Biochemist: The target is a carrier domain-containing protein from Micromonosporaceae, possibly just one domain of it: MSIEVSHVLQVVLDAWERTLGIEGIHRDDNFFELGGDSITAIRMVPLISDATGADLGPMAVFDYPTPQGMAEGVVSLLESE

The starting binder is an antibody Fv, numbered sequentially along each chain: VH: QVQLQQSGPELVRPGASVKMSCKASGYTFTSFTMHWVKQRPGQALEWIGMIQPNIDKETLNQKFRGKATLNVDKSSNTAYMQLSSLTSEDSAVYYCARIDQYHAYWGQGTTLTVSS VL: DIQMTQSPASLSASVGETVTITCRASENIDKYLTWYQQKQGKSPQLLVYNANKLAEGVPSRFSGSGSGTQFSLKINSLQPEDFGGYFCQHSYLVPLTFGGGTKLEVK

A model of the two together, with the target as the first chain:
Amino acid sequence: MSIEVSHVLQVVLDAWERTLGIEGIHRDDNFFELGGDSITAIRMVPLISDATGADLGPMAVFDYPTPQGMAEGVVSLLESE
Amino acid sequence: QVQLQQSGPELVRPGASVKMSCKASGYTFTSFTMHWVKQRPGQALEWIGMIQPNIDKETLNQKFRGKATLNVDKSSNTAYMQLSSLTSEDSAVYYCARIDQYHAYWGQGTTLTVSS
Amino acid sequence: DIQMTQSPASLSASVGETVTITCRASENIDKYLTWYQQKQGKSPQLLVYNANKLAEGVPSRFSGSGSGTQFSLKINSLQPEDFGGYFCQHSYLVPLTFGGGTKLEVK
């Protein structure tokens, strides 16, 4: 099954906006520059995992600090499983 | 194909500084964190730190604060590490790596020899 | 910092044997343990991620197991190309830390 990065990107953007309480996040924005921290990262990872089925770990936001990078990481995981 | 091409070997004197590079290709450079790792024979590999390229933000292992400085040049997709106040303990192979939960891509390594 | 204790430091075995290498974490790292192979003079190559998931292209004779603080890499029916270095790494939090490595040599 082919998974579209653009679809996952929208899921990621929605999760980031809900977690950070802001709107208009762009694909290249940095989570920590937007005011995220380790607590908000912990809250956000389950939202993305639940919505996509990807099993993301605690380092996910450090691994992929932008919505585009996180979407690519999620797709890569789902395609490798 | 993700590739990380590191700069060539360095031979330097104690007390000097050195700057080595890691050029990335095959992926969106600013979307993924870059790591730096030190390898000496007979010792465990040491994580030096990481850099978030889109905002040029480093996070260093406490052991390397004051020793290492990490930067990027987004226009050339290149990460840099500078090591200062070199001693023989800094002689090692240094790797850049894109490491995440599912993948690890390592550069070929840069050998640094600190010699009087 | 989370300390990774790897054993054995060196291991001699013959082609066709089965070997096991272990890593112990000083704190719970859940399943976030990675195994690498490193040949002399080469960059590390990913073998196992998330404790028990084989990386793409890795032969099924490799297997990882464990969770929490105790982890193992097992190599069934050793092949000539399996001799070399092996080490673990956790990806639970910063700083990332590595096991001391195991040199697997032909007997």

Where does it sit?

Structural biologist: On a patch of helices and loops. Heavy-chain CDR-H1 and CDR-H3 meet target F62, D63 and Y64, with CDR-H3 extending to target D55 through G57, S76 and L77. CDR-H2 covers the area around target N30, and the light chain faces target D55 through M59. All structures and binding effects here are computed estimates, untested by experiment.

Biochemist: Take the starting design as the incumbent, the best so far. Is light-chain L96W a gain-of-affinity replacement?

Structural biologist: No, predicted affinity falls sharply. Light-chain L96, in CDR-L3, only grazes target M59, and with tryptophan there the antibody cannot be placed reliably. There may be too little room for so large a ring.

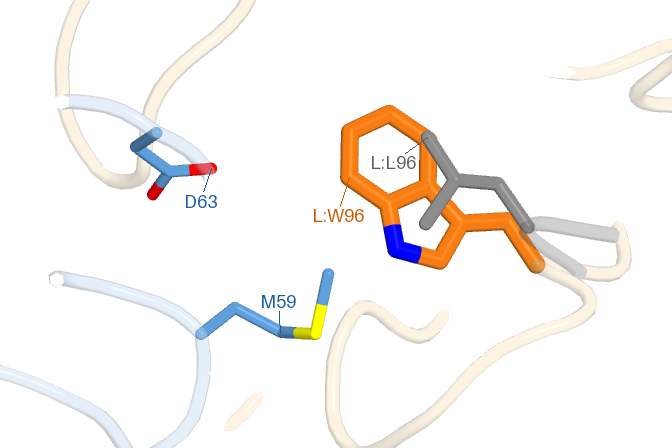
Light-chain L96W near target M59 and D63, with the old side chain gray, the new one orange and target residues blue. These views use one predicted model apiece and draw its polar contacts as dashes; the discussion ignores those that don't recur across predictions.

Biochemist: Does light-chain Y32L make the binder stickier?

Structural biologist: No, it is predicted to be less sticky. This CDR-L1 tyrosine rests against target G57 and P58, where glycine's exposed backbone and proline's ring suit a flat aromatic face. A branched leucine probably covers them less well, though the variant's pose is too uncertain to tell.

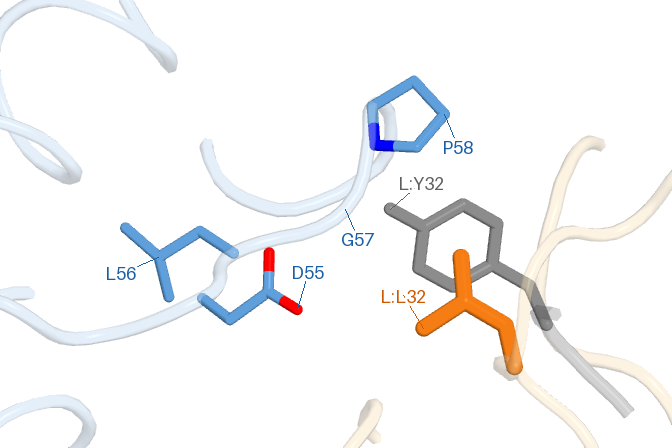
Light-chain Y32L beside target G57 and P58.

Biochemist: How would you classify heavy-chain N54S: affinity-enhancing, affinity-reducing or neutral?

Structural biologist: About neutral in the prediction, so the incumbent stays. In CDR-H2, asparagine hydrogen-bonds to target N30 and the backbone of target D28, and also lies against N30. Serine keeps only the bond to N30, which suggests that a small polar group is enough here.

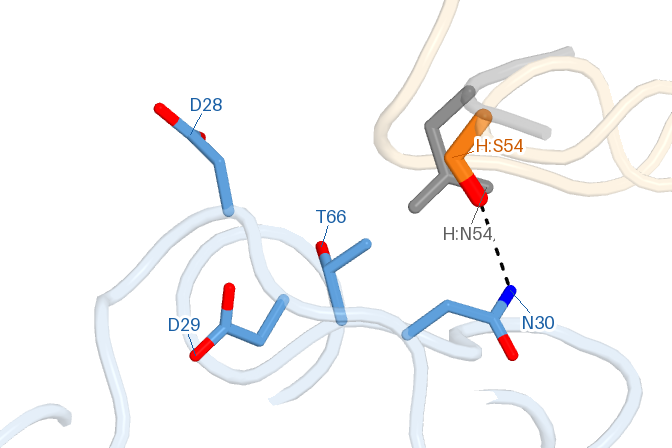
Heavy-chain N54S with target D28, D29 and N30.

Biochemist: Do heavy-chain N54Y and D100T together bring a gain in affinity?

Structural biologist: No, they greatly reduce predicted affinity. Heavy-chain N54 has the bonds just described, while heavy-chain D100, in CDR-H3, nestles against target D63 and Y64 and hydrogen-bonds to Y64. The variant has no dependable pose, and I cannot divide the loss between the replacements.

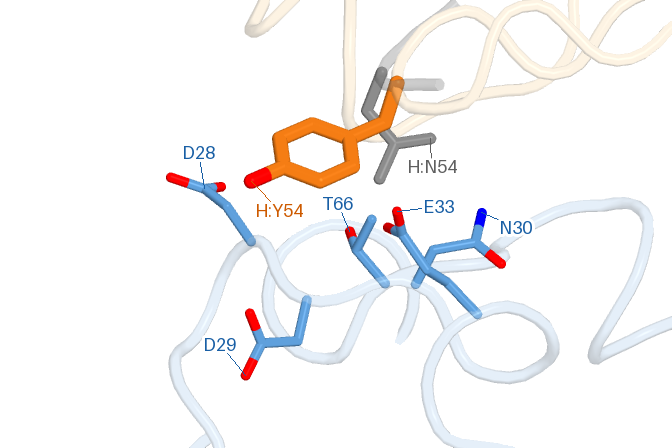
Heavy-chain N54Y near target D28, N30 and E33.

Biochemist: Is the binder stickier with heavy-chain N54W and D100Y?

Structural biologist: No, it is modelled as far less sticky. Two short, hydrogen-bonding side chains become bulky aromatics, and no convincing arrangement of the complex emerges. Crowding near target N30, target Y64 or both is a plausible cause.

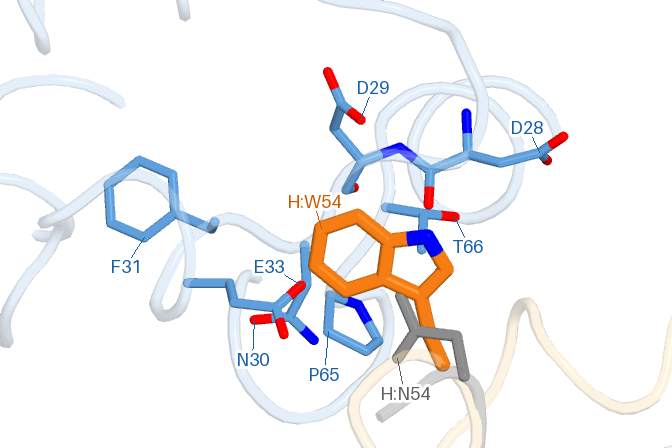
Heavy-chain N54W, overlaid on the incumbent's pose, near target D28, N30 and P65.

Biochemist: Which class does the variant with heavy-chain T28Y and N54Q fall into?

Structural biologist: Affinity-reducing, as computed. Heavy-chain position 28, in CDR-H1, merely brushes target E72 with either side chain. Glutamine at heavy-chain 54 loses both hydrogen bonds and just skims target D28. Its extra methylene may misplace the amide, although the tyrosine could contribute to the loss too.

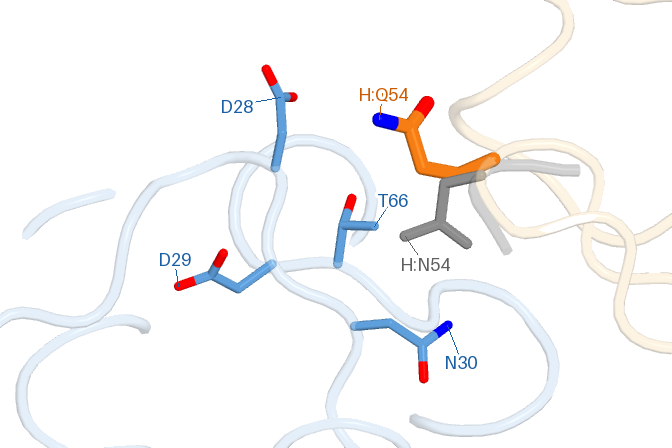
Heavy-chain N54Q beside target D28, N30 and T66.

Biochemist: Does affinity rise with heavy-chain S31T plus light-chain Y92L?

Structural biologist: No, it is expected to drop. The CDR-H1 threonine, like serine, makes only glancing contacts around target P65, G69 and E72, and the CDR-L3 leucine still leans on target P58. Elsewhere, heavy-chain Y102 gains packing and a hydrogen bond with target S76, but heavy-chain T33 loses its backbone bond to target D63. That may be a poor trade, though I cannot assign it to either replacement.

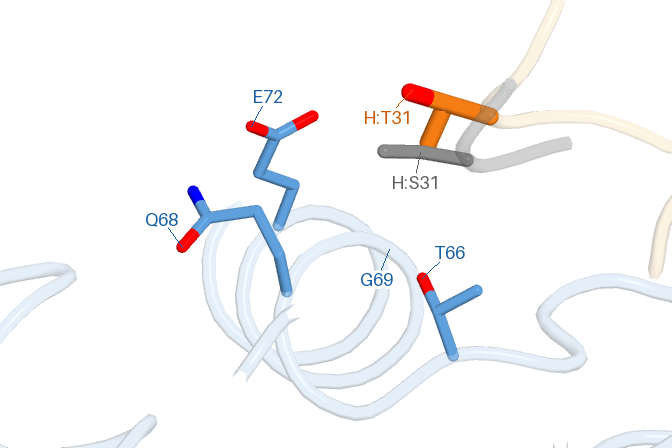
Heavy-chain S31T with target T66, Q68, G69 and E72.

Biochemist: Does light-chain Y92N make it stickier?

Structural biologist: No, about equally sticky by prediction, and tyrosine stays. Packing against target P58 gives way to faint contact with target P58 and M59. The aromatic ring at this position therefore seems dispensable.

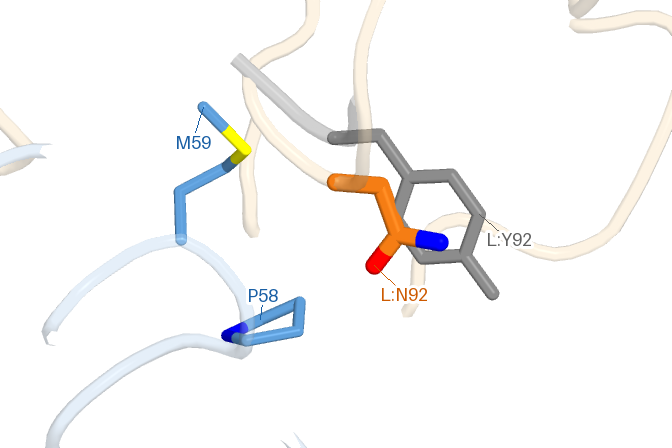
Light-chain Y92N next to target P58 and M59.

Biochemist: How do you classify light-chain L93S?

Structural biologist: As affinity-enhancing in the prediction, and it becomes the incumbent. Leucine and serine at this CDR-L3 position both scarcely reach target M59, so the contacts do not explain the gain.

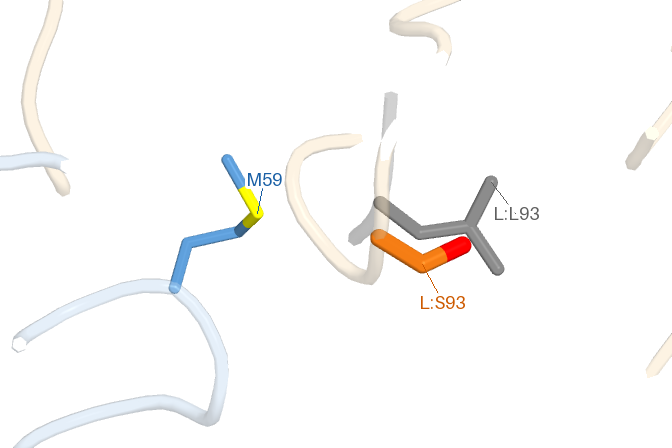
Light-chain L93S near target M59.

Biochemist: On that background, are heavy-chain T33Y and I55L a gain-of-affinity pair?

Structural biologist: No, computed affinity is much lower. Heavy-chain T33, in CDR-H1, hydrogen-bonds to the target backbone at F62 and D63, and heavy-chain I55, in CDR-H2, sits against target N30 and E33. The variant cannot be positioned with confidence. Either the added ring or the shifted branching could spoil the fit.

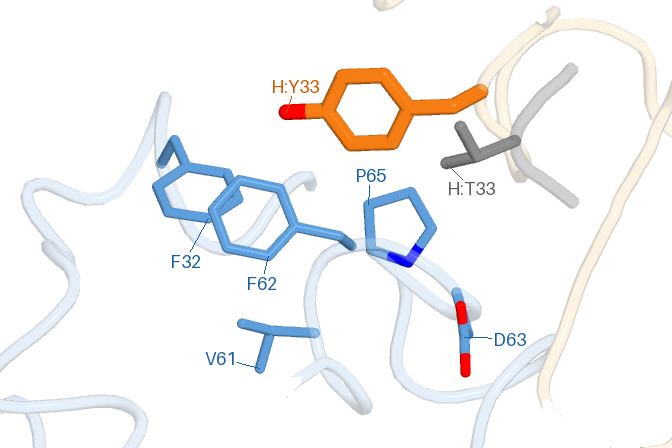
Heavy-chain T33Y among target F32, F62, D63 and P65.

Biochemist: Do heavy-chain S31N and light-chain S91N make the binder stickier?

Structural biologist: Yes, it is predicted to be stickier, and both join light-chain L93S in the incumbent. Where serine made only marginal contacts, heavy-chain N31 hydrogen-bonds to target T66 and fits against target Q68 and G69. In CDR-L3, light-chain N91 settles onto target M59, which serine hardly reached. The longer side chains appear to close small gaps, but their separate contributions are unknown.

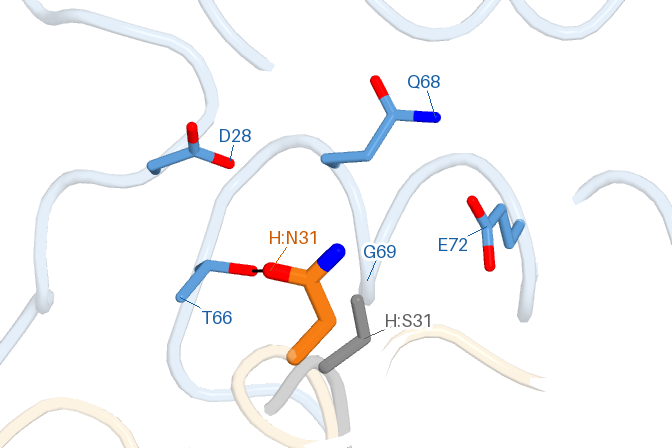
Heavy-chain S31N with target T66, Q68 and G69.

Biochemist: And the class of heavy-chain T33Y by itself?

Structural biologist: Strongly affinity-reducing, as modelled. Tyrosine lies against target F62 and P65 but gives up both hydrogen bonds to the target backbone, and heavy-chain Q52 loses its packing with target F32. New contacts, heavy-chain N31 packing against target T66 and light-chain Y49 bonding to target S80, do not compensate. I infer that the small threonine lets the two backbones approach closely.

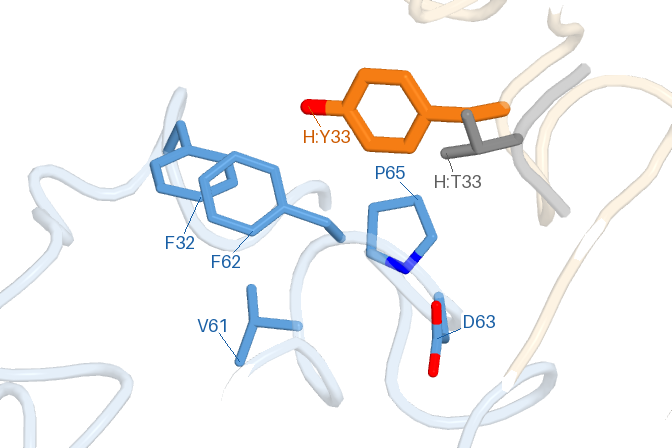
Heavy-chain T33Y beside target V61, F62, D63 and P65.

Biochemist: Is there an affinity gain from heavy-chain K57L with Y102I?

Structural biologist: Yes, predicted affinity improves, and both are carried forward. In the preceding incumbent, heavy-chain Y102 in CDR-H3 rests on target G73 and L77; isoleucine instead covers target S76 and L77. A compact aliphatic group may suit that helix surface. Heavy-chain position 57, in CDR-H2, only grazes target F32 either way. Heavy-chain N54 recovers its bond to the target D28 backbone, absent in the preceding incumbent, and light-chain Y49 bonds to target S80, while heavy-chain Q101 loses a backbone bond to target D63. Neither replacement can take sole credit.

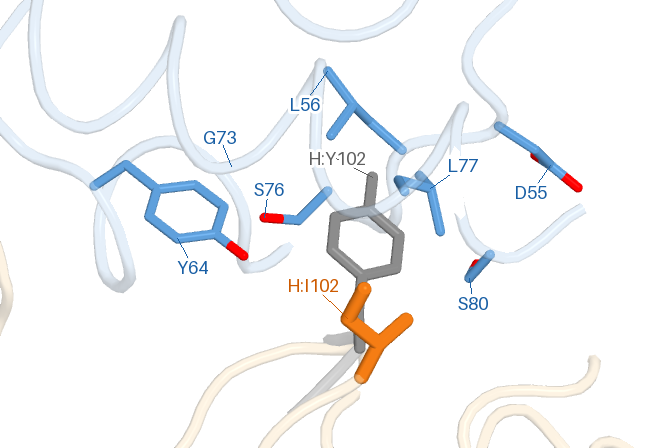
Heavy-chain Y102I near target G73, S76, L77 and S80.

Biochemist: Does the binder get stickier with heavy-chain N31S and D100T?

Structural biologist: No, it is expected to be far less sticky. Serine forfeits the bond to target T66 and the packing against target Q68 and G69. Threonine keeps aspartate's contacts with target D63 and Y64, yet heavy-chain F32 loses its packing with target G69 and E72, and heavy-chain T33 its backbone bond to target D63. CDR-H1 seems to loosen, through one replacement or both.

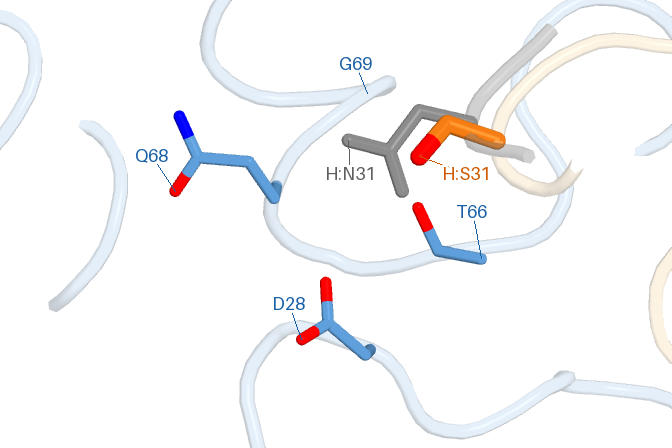
Heavy-chain N31S with target T66, Q68 and G69.

Biochemist: Is heavy-chain Q101D enhancing, reducing or neutral?

Structural biologist: Affinity-reducing, by prediction. This CDR-H3 glutamine hydrogen-bonds to the target backbone at D55 and G57 and lies along target L56. Aspartate keeps only the G57 bond and puts a negative charge near target D63, so shorter reach and repulsion probably both hurt. The bond from heavy-chain N54 to target D28 also disappears.

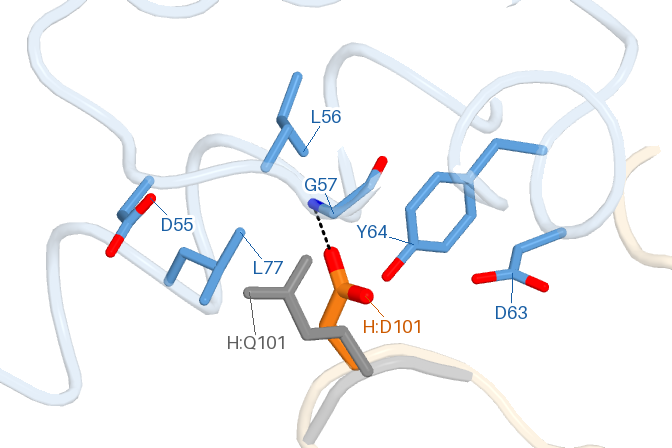
Heavy-chain Q101D among target D55, L56, G57 and D63.

Biochemist: Do heavy-chain N31S and Q101N raise affinity?

Structural biologist: No, modelled affinity falls steeply. Serine again lacks the bond to target T66. Asparagine, one methylene shorter than glutamine, only skims target D55 through G57 and D63. Light-chain Y32 gains a bond to the target L56 backbone, while heavy-chain N54 loses its bond to target D28. Both new side chains look too short, though their effects are not separated.

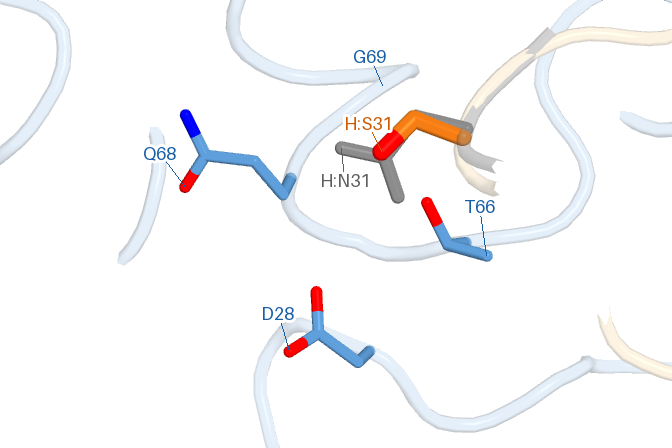
Heavy-chain N31S near target D28, T66, Q68 and G69.

Biochemist: Does heavy-chain F32Y make it stickier?

Structural biologist: No, it is computed to be about equally sticky, so phenylalanine stays. That CDR-H1 ring touches target Y64, G69 and E72. Tyrosine keeps the Y64 contact and exchanges the other packing for a hydrogen bond to E72, while heavy-chain N54 loses its bond to target D28. The changes may roughly cancel.

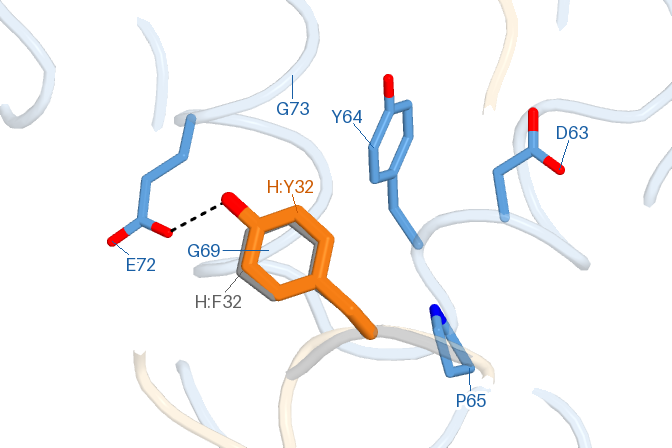
Heavy-chain F32Y beside target Y64, G69 and E72.

Biochemist: Which design comes out best overall?

Structural biologist: The one with heavy-chain S31N, K57L and Y102I and light-chain S91N and L93S. Its interface is confidently modelled, and it is predicted to bind far better than the start: VH: QVQLQQSGPELVRPGASVKMSCKASGYTFTNFTMHWVKQRPGQALEWIGMIQPNIDLETLNQKFRGKATLNVDKSSNTAYMQLSSLTSEDSAVYYCARIDQIHAYWGQGTTLTVSS VL: DIQMTQSPASLSASVGETVTITCRASENIDKYLTWYQQKQGKSPQLLVYNANKLAEGVPSRFSGSGSGTQFSLKINSLQPEDFGGYFCQHNYSVPLTFGGGTKLEVK

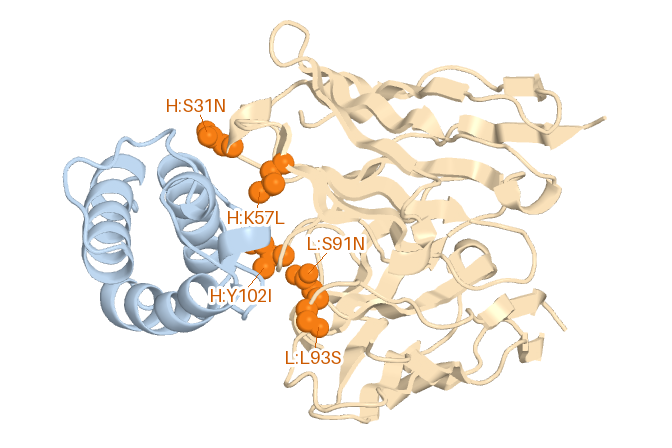
The whole final complex, with the target pale blue, the binder pale orange and side chains that differ from the start as orange spheres.

Biochemist: So what does this target want from a binder?

Structural biologist: The predictions favor polar side chains sized to reach its backbone and nearby polar groups. On the heavy chain, that means T33 at target F62 and D63, Q101 at target D55 and G57, N31 at target T66, D100 at target Y64, and asparagine or serine at position 54 beside target N30.

Around those, they favor aromatic rings at heavy-chain 32 against target Y64 and light-chain 32 against target G57 and P58. Heavy-chain I102 on target L77 and light-chain N91 on target M59 each belong to a favorable pair of replacements. Serine is preferred to leucine at light-chain 93 for no evident reason, and light-chain 92 tolerates asparagine.

They disfavor tyrosine at heavy-chain 33, tryptophan at light-chain 96, leucine at light-chain 32 and aspartate at heavy-chain 101. Variants that enlarge heavy-chain N54, replace heavy-chain D100 or shorten heavy-chain N31 also fare poorly, though that evidence comes only from paired replacements.